# A minibinder for a Parasphingorhabdus VOC family protein

Target, a VOC family protein from Parasphingorhabdus (possibly one domain of it): MITGLHHVQLAMPEAGEEQAREFYSELLDIPERTKPATLQANGGCWFEKEQVRVHLGIERDFRPAKKAHPAFQASDFHNLMEKLKNAGYRIQSAEPVDHHSRFFVNDPFGNRIEFINAESEF

Starting minibinder, 73 residues: SENISPSERAARLAVASKALRPYIKELKGLIKKDPDNAIASSFLYRIEVAMEAQALKAMESLVEGAQFYLSQQ

In silico complex, binder last:
Amino acid sequence: MITGLHHVQLAMPEAGEEQAREFYSELLDIPERTKPATLQANGGCWFEKEQVRVHLGIERDFRPAKKAHPAFQASDFHNLMEKLKNAGYRIQSAEPVDHHSRFFVNDPFGNRIEFINAESEF
Amino acid sequence: SENISPSERAARLAVASKALRPYIKELKGLIKKDPDNAIASSFLYRIEVAMEAQALKAMESLVEGAQFYLSQQ
């Protein structure tokens, strides 16, 4: 039986680690976790906070997907939106889903990322 | 949030803008050489948006981030 989503695997080009840290750790507040020693030679970064686990792996011929994306639930949703806007990211609003507001942002590599307000609208 | 005088804000915007202009040129050069360079494209887009909006904090953050990125190229 599947019991949950363990982590999301995203990709980035070589030498993208610092941009990943700026976006996922500084802006999204998901601290970097040290990768297991056996995986460190592959490069990339892992970010973990509580049950949220995001892996950025290096892909040599990296191209961001045009449609496929993860969706993160966000608390303090409007503050997160303002942080991203103040960092220069384009906020793309979309119709709410089941009374939850949401928006999209492309991460530093062009990966499409969805953010859904953890609280429903009235 | 930011409690700076209008003259201090203008001075910091001018410093950030002056630092970002050569980075814009470098980023455009990287994109010309490789139009699929996602990192350079993201930096260029964010710099242009921040400068158009005169977003002081975003511009200052982008000075540091773009400088580091470009130093590795």

The site includes a nonpolar patch (target P13, F62, P108 and F109), a polar helix (target E18, Q19 and E22) and the stretch from target K85 to R90. The binder meets it with helices 2 and 3, while binder loop residue D36 pairs with target R63.

All structures and binding outcomes here are computed, not measured. Each trial makes a mutation in the incumbent, the best binder so far.

## The faces of helices 2 and 3

Problem 1. What does I39R do in helix 2?

Solution. Predicted affinity decreases sharply. Binder I39 rests against target P13, Q19 and F109, whereas the arginine variant has no reliable placement. A charge probably suits this largely nonpolar patch poorly.

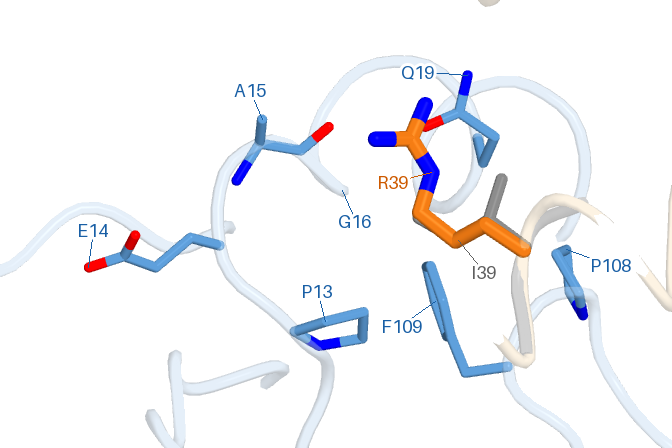
I39R overlaid on the earlier pose, with the old side chain gray, the new one orange and target residues, including P13, Q19 and F109, blue. The close-ups each come from a single predicted structure, whose polar contacts are dashed; the discussion ignores those that don't recur across predictions.

Problem 2. How does G65E in helix 3 fare?

Solution. It underperforms badly in silico. Binder G65 has no consistent contact, and the variant docks uncertainly. Glutamate may crowd the interface or repel target E22.

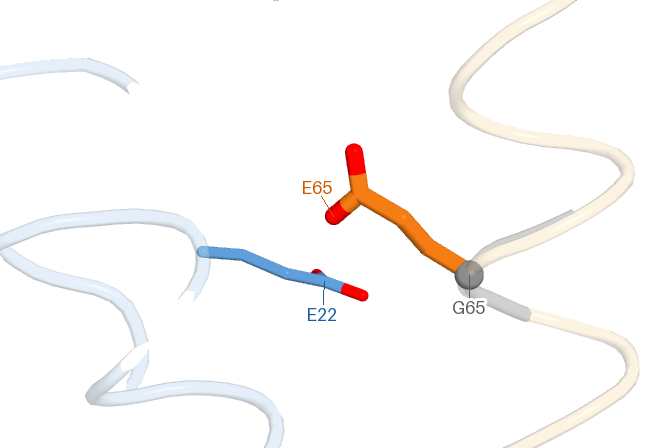
G65E overlaid on the earlier pose, with target E22.

Problem 3. What follows from I39W?

Solution. The variant is expected to be a much weaker binder. Isoleucine's fit against target P13, Q19 and F109 gives way to an uncertain arrangement, perhaps because tryptophan is too bulky.

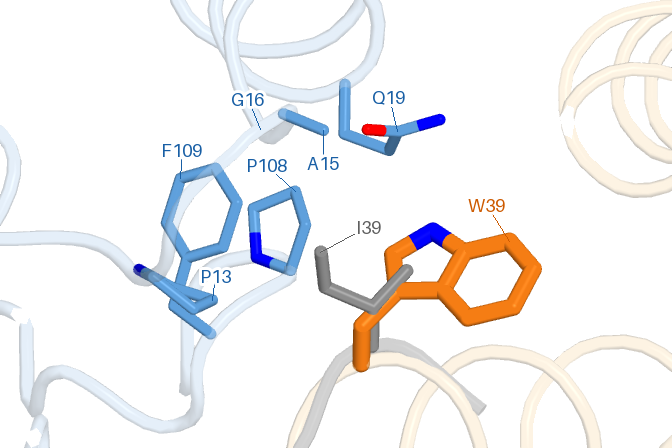
I39W on the earlier pose, with target P13, Q19 and F109.

## Helix 3 and the adjoining loop

Problem 4. How does Y69H in helix 3 compare with the incumbent?

Solution. It is predicted to be deleterious. Binder Y69 only grazes target Q19, yet histidine leaves the docking uncertain. So slight a contact does not explain the loss.

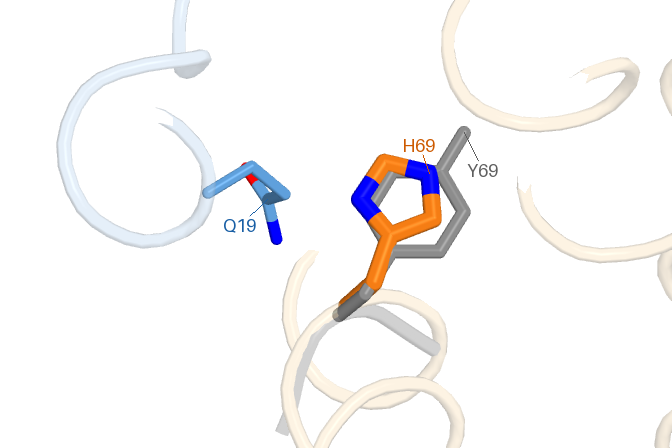
Y69H with target Q19.

Problem 5. What is the effect of A58V in helix 3?

Solution. Predicted affinity decreases. Binder A58 lies against target N86, and their backbones share a hydrogen bond. The valine variant lacks a dependable pose, possibly because branching hinders this close approach.

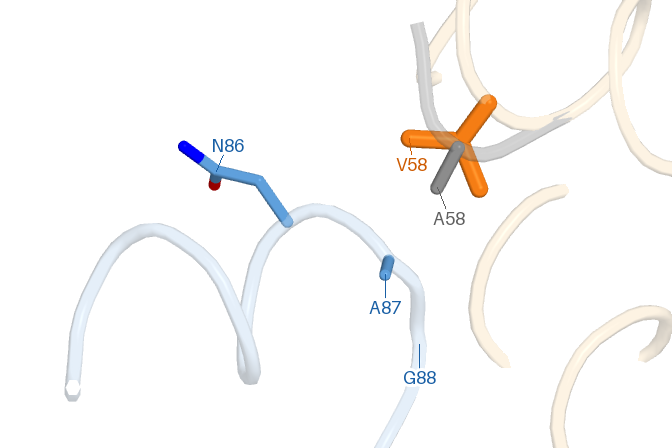
A58V with target N86, A87 and G88.

Problem 6. What about A58Y?

Solution. It is predicted to be strongly deleterious. No convincing arrangement replaces alanine's contacts with target N86. Together with valine, tyrosine suggests that there is little room here.

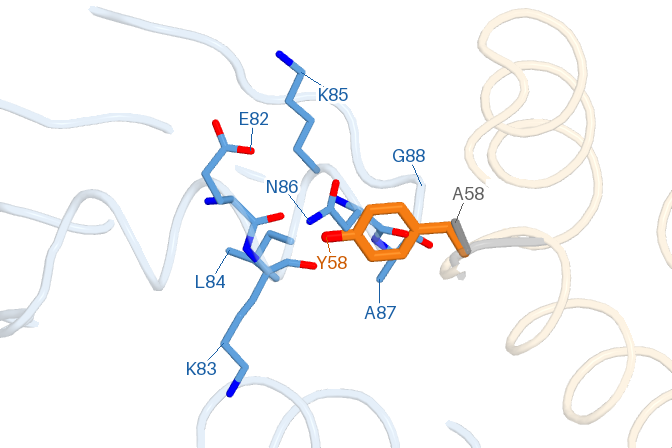
A58Y on the earlier pose, with target E82 through G88.

Problem 7. How does F68R in helix 3 fare?

Solution. It far outperforms the start in silico and becomes the incumbent. Binder F68 leans on target E18, whereas R68 forms a salt bridge with target E22. Binder S61 and L62 also gain contacts with target A87 and G88, respectively. A positive charge plausibly suits this acidic helix better than an aromatic ring does.

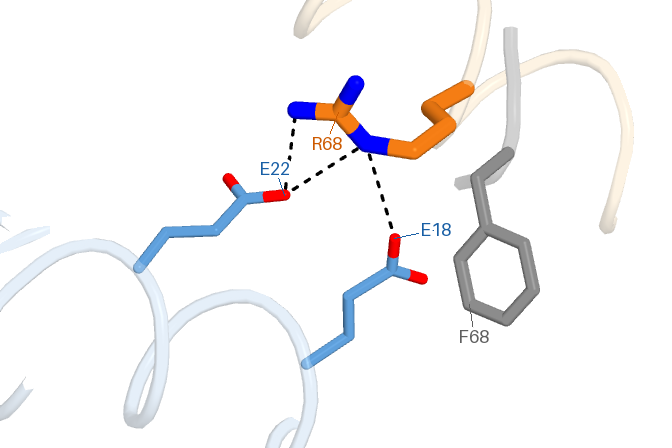
F68R with target E18 and E22.

Problem 8. What does A55N do in the loop?

Solution. Predicted affinity increases, and N55 joins R68 in the incumbent. Alanine has no lasting contact, but asparagine hydrogen-bonds to target N86 and the backbone of target K85, probably anchoring the loop. Elsewhere, binder Y45 gains a hydrogen bond to target R90, binder R46 gains one to the target A87 backbone, and binder V49 settles against target R90. The contacts of binder S61 and L62 disappear.

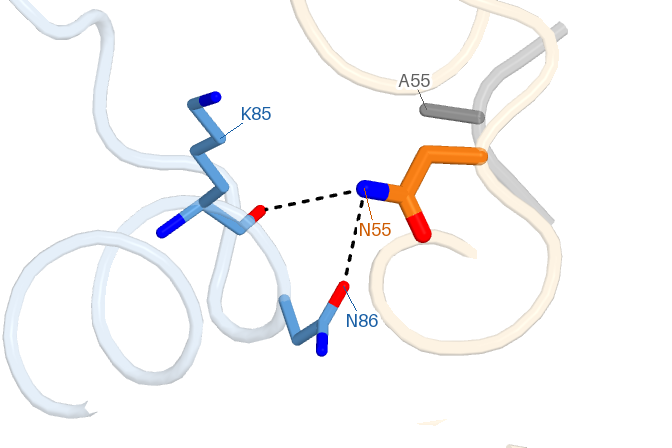
A55N with target K85 and N86.

## Along helix 2

Problem 9. What happens with I39F?

Solution. Predicted affinity decreases steeply. Isoleucine nestles against target P13, Q19 and F109, but the phenylalanine variant cannot be placed reliably. Being nonpolar is apparently not enough, and shape may matter too.

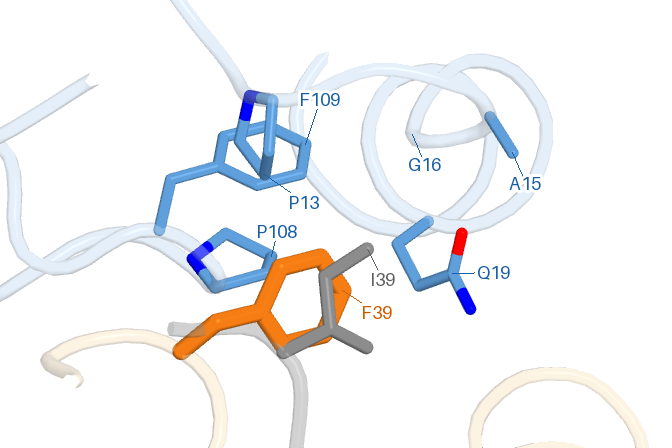
I39F with target P13, Q19 and F109.

Problem 10. How does R46N compare?

Solution. It underperforms by a wide margin in silico. Binder R46 lies along target G88 and Y89, hydrogen-bonding to target Y89 and the A87 backbone. Asparagine yields no trustworthy pose and may be too short to reach these partners.

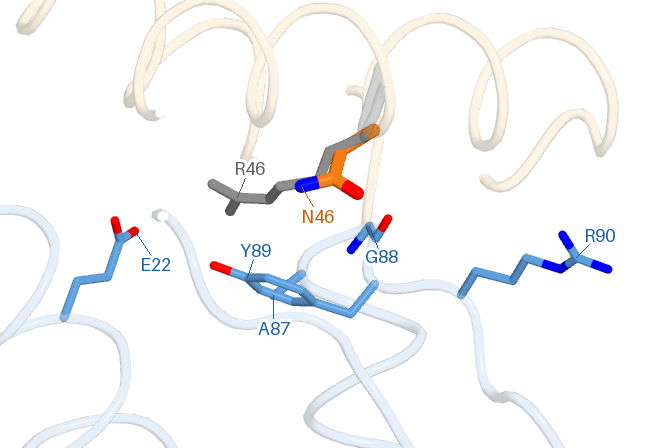
R46N on the earlier pose, with target A87, G88 and Y89.

Problem 11. What does R46M do?

Solution. A much weaker binder is expected. The pose shifts, and methionine meets target P13, G16 and F109 instead of A87 through Y89. Binder D36 loses its salt bridge to target R63, while binder Y45 loses its hydrogen bond to target R90 and binder V49 its packing there. Methionine is long but lacks arginine's hydrogen-bond donors, which may hold the helix in position.

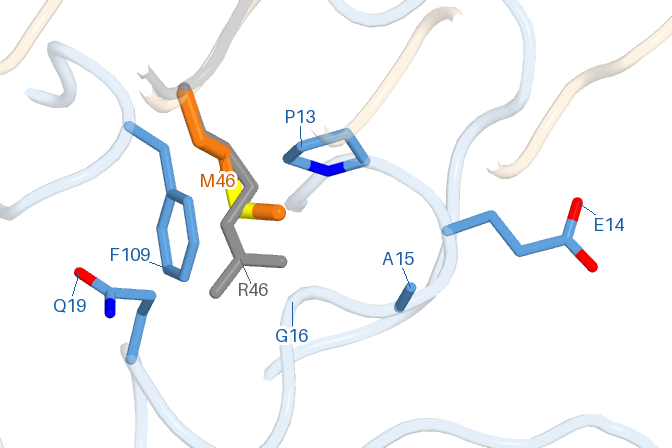
R46M with the old binder overlaid on the new pose, beside target P13, G16 and F109.

Problem 12. What follows from R46I?

Solution. It is predicted to be highly deleterious. The binder adopts a different pose, with I46 against target P13 and F109 in place of arginine's partners. Isoleucine likewise cannot supply the side-chain hydrogen bonds, a likely cause.

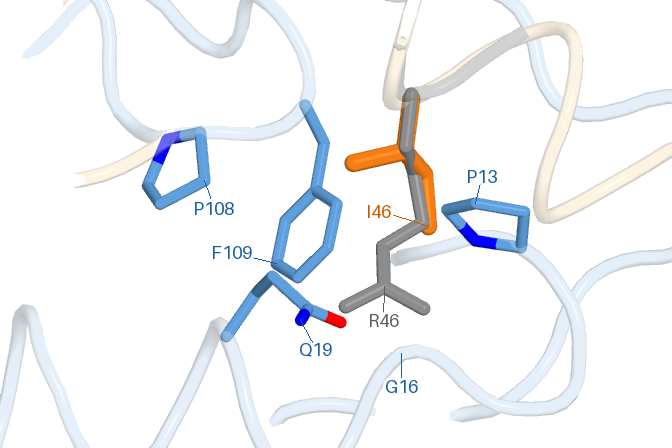
R46I with the old binder overlaid on the new pose, beside target P13 and F109.

Problem 13. How does R46F fare?

Solution. Predicted affinity decreases greatly. Arginine's contacts with target A87 through Y89 have no clear successor, since the docking becomes uncertain. Aromatic bulk seems no substitute for a long chain with a charged tip.

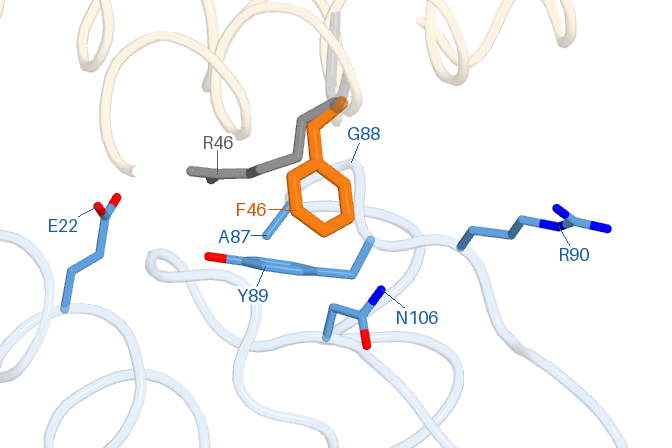
R46F on the earlier pose, with target A87, G88 and Y89.

## The helices flanking the loop

Problem 14. What is the effect of K57Q in helix 3?

Solution. It is predicted to be neutral, so the incumbent keeps K57. Both side chains touch target N86, and glutamine adds a hydrogen bond to it. That bond may merely replace one with water.

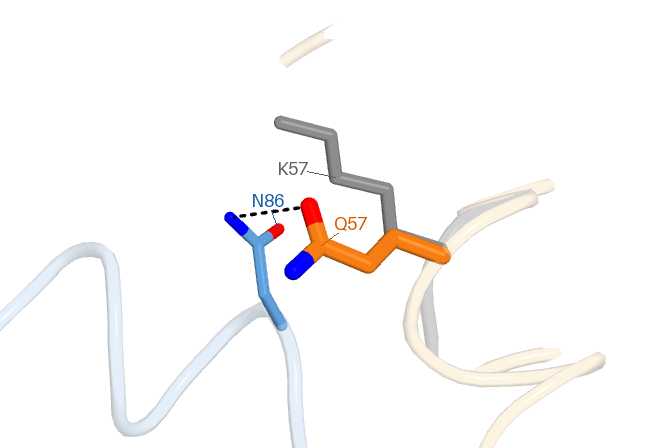
K57Q with target N86.

Problem 15. What does I39Y do in helix 2?

Solution. It underperforms severely in silico. Tyrosine keeps target Q19 as a neighbour but trades target P13 and F109 for P108. Target E18 also loses a salt bridge with binder R68 and a hydrogen bond with binder Q72, both present in the incumbent's model. An oversized ring may disturb even distant contacts.

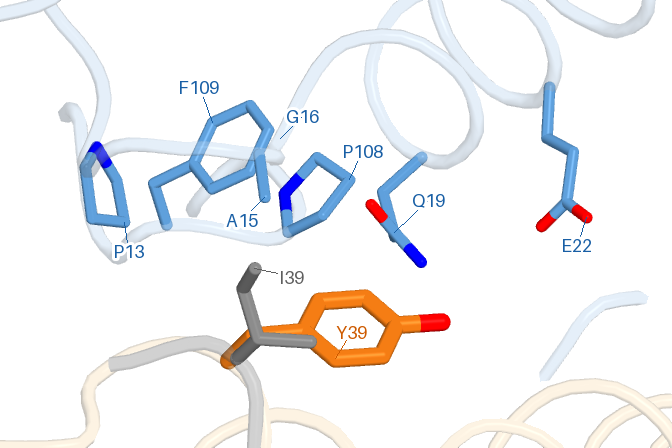
I39Y with target P13, Q19, P108 and F109.

Problem 16. How does Y45E in helix 2 compare?

Solution. It is predicted to be beneficial and enters the incumbent. Tyrosine's packing and hydrogen bond with target R90 give way to a salt bridge. The charge pairing apparently outweighs the loss of hydrogen bonds from binder S42 to the target P108 backbone and from binder R46 to target Y89.

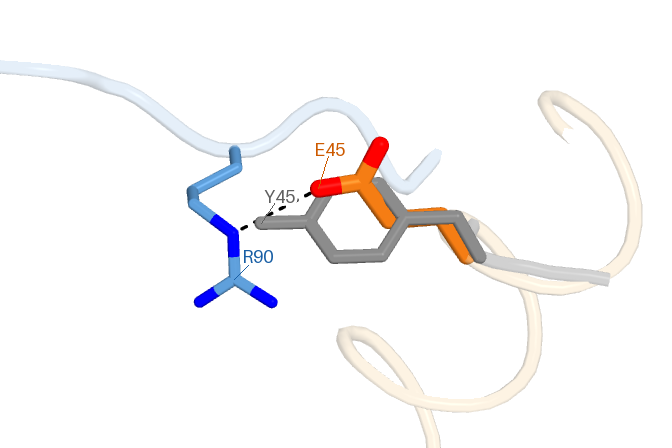
Y45E with target R90.

## The whole interface

The best design carries F68R, A55N and Y45E, and is expected to be a far stronger binder than the start. Its interface is modelled with confidence.

Final sequence: SENISPSERAARLAVASKALRPYIKELKGLIKKDPDNAIASSFLERIEVAMEAQNLKAMESLVEGAQRYLSQQ

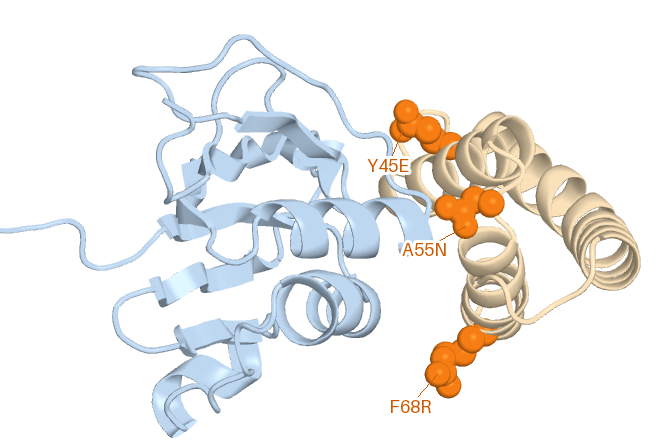
The final complex, with the target pale blue, the binder pale orange and the side chains that differ from the start as orange spheres.

On binder helix 2, the predictions favor compact side chains against the nonpolar patch: A38, S42 and I39, of which only I39 is varied here. They also favor arginine at binder position 46, reaching target A87 through Y89. On helix 3, they prefer a small alanine at 58, where the binder backbone meets target N86.

Around these, the predictions favor complementary polar groups on the binder: glutamate at 45 for target R90, asparagine at 55 for target K85 and N86, and arginine at 68 for the acidic helix, where its final partner is target E18. Lysine and glutamine serve about equally at 57.

They disfavor arginine or aromatic rings at binder position 39, asparagine or nonpolar residues at 46, added bulk at 58, glutamate at 65 and histidine at 69.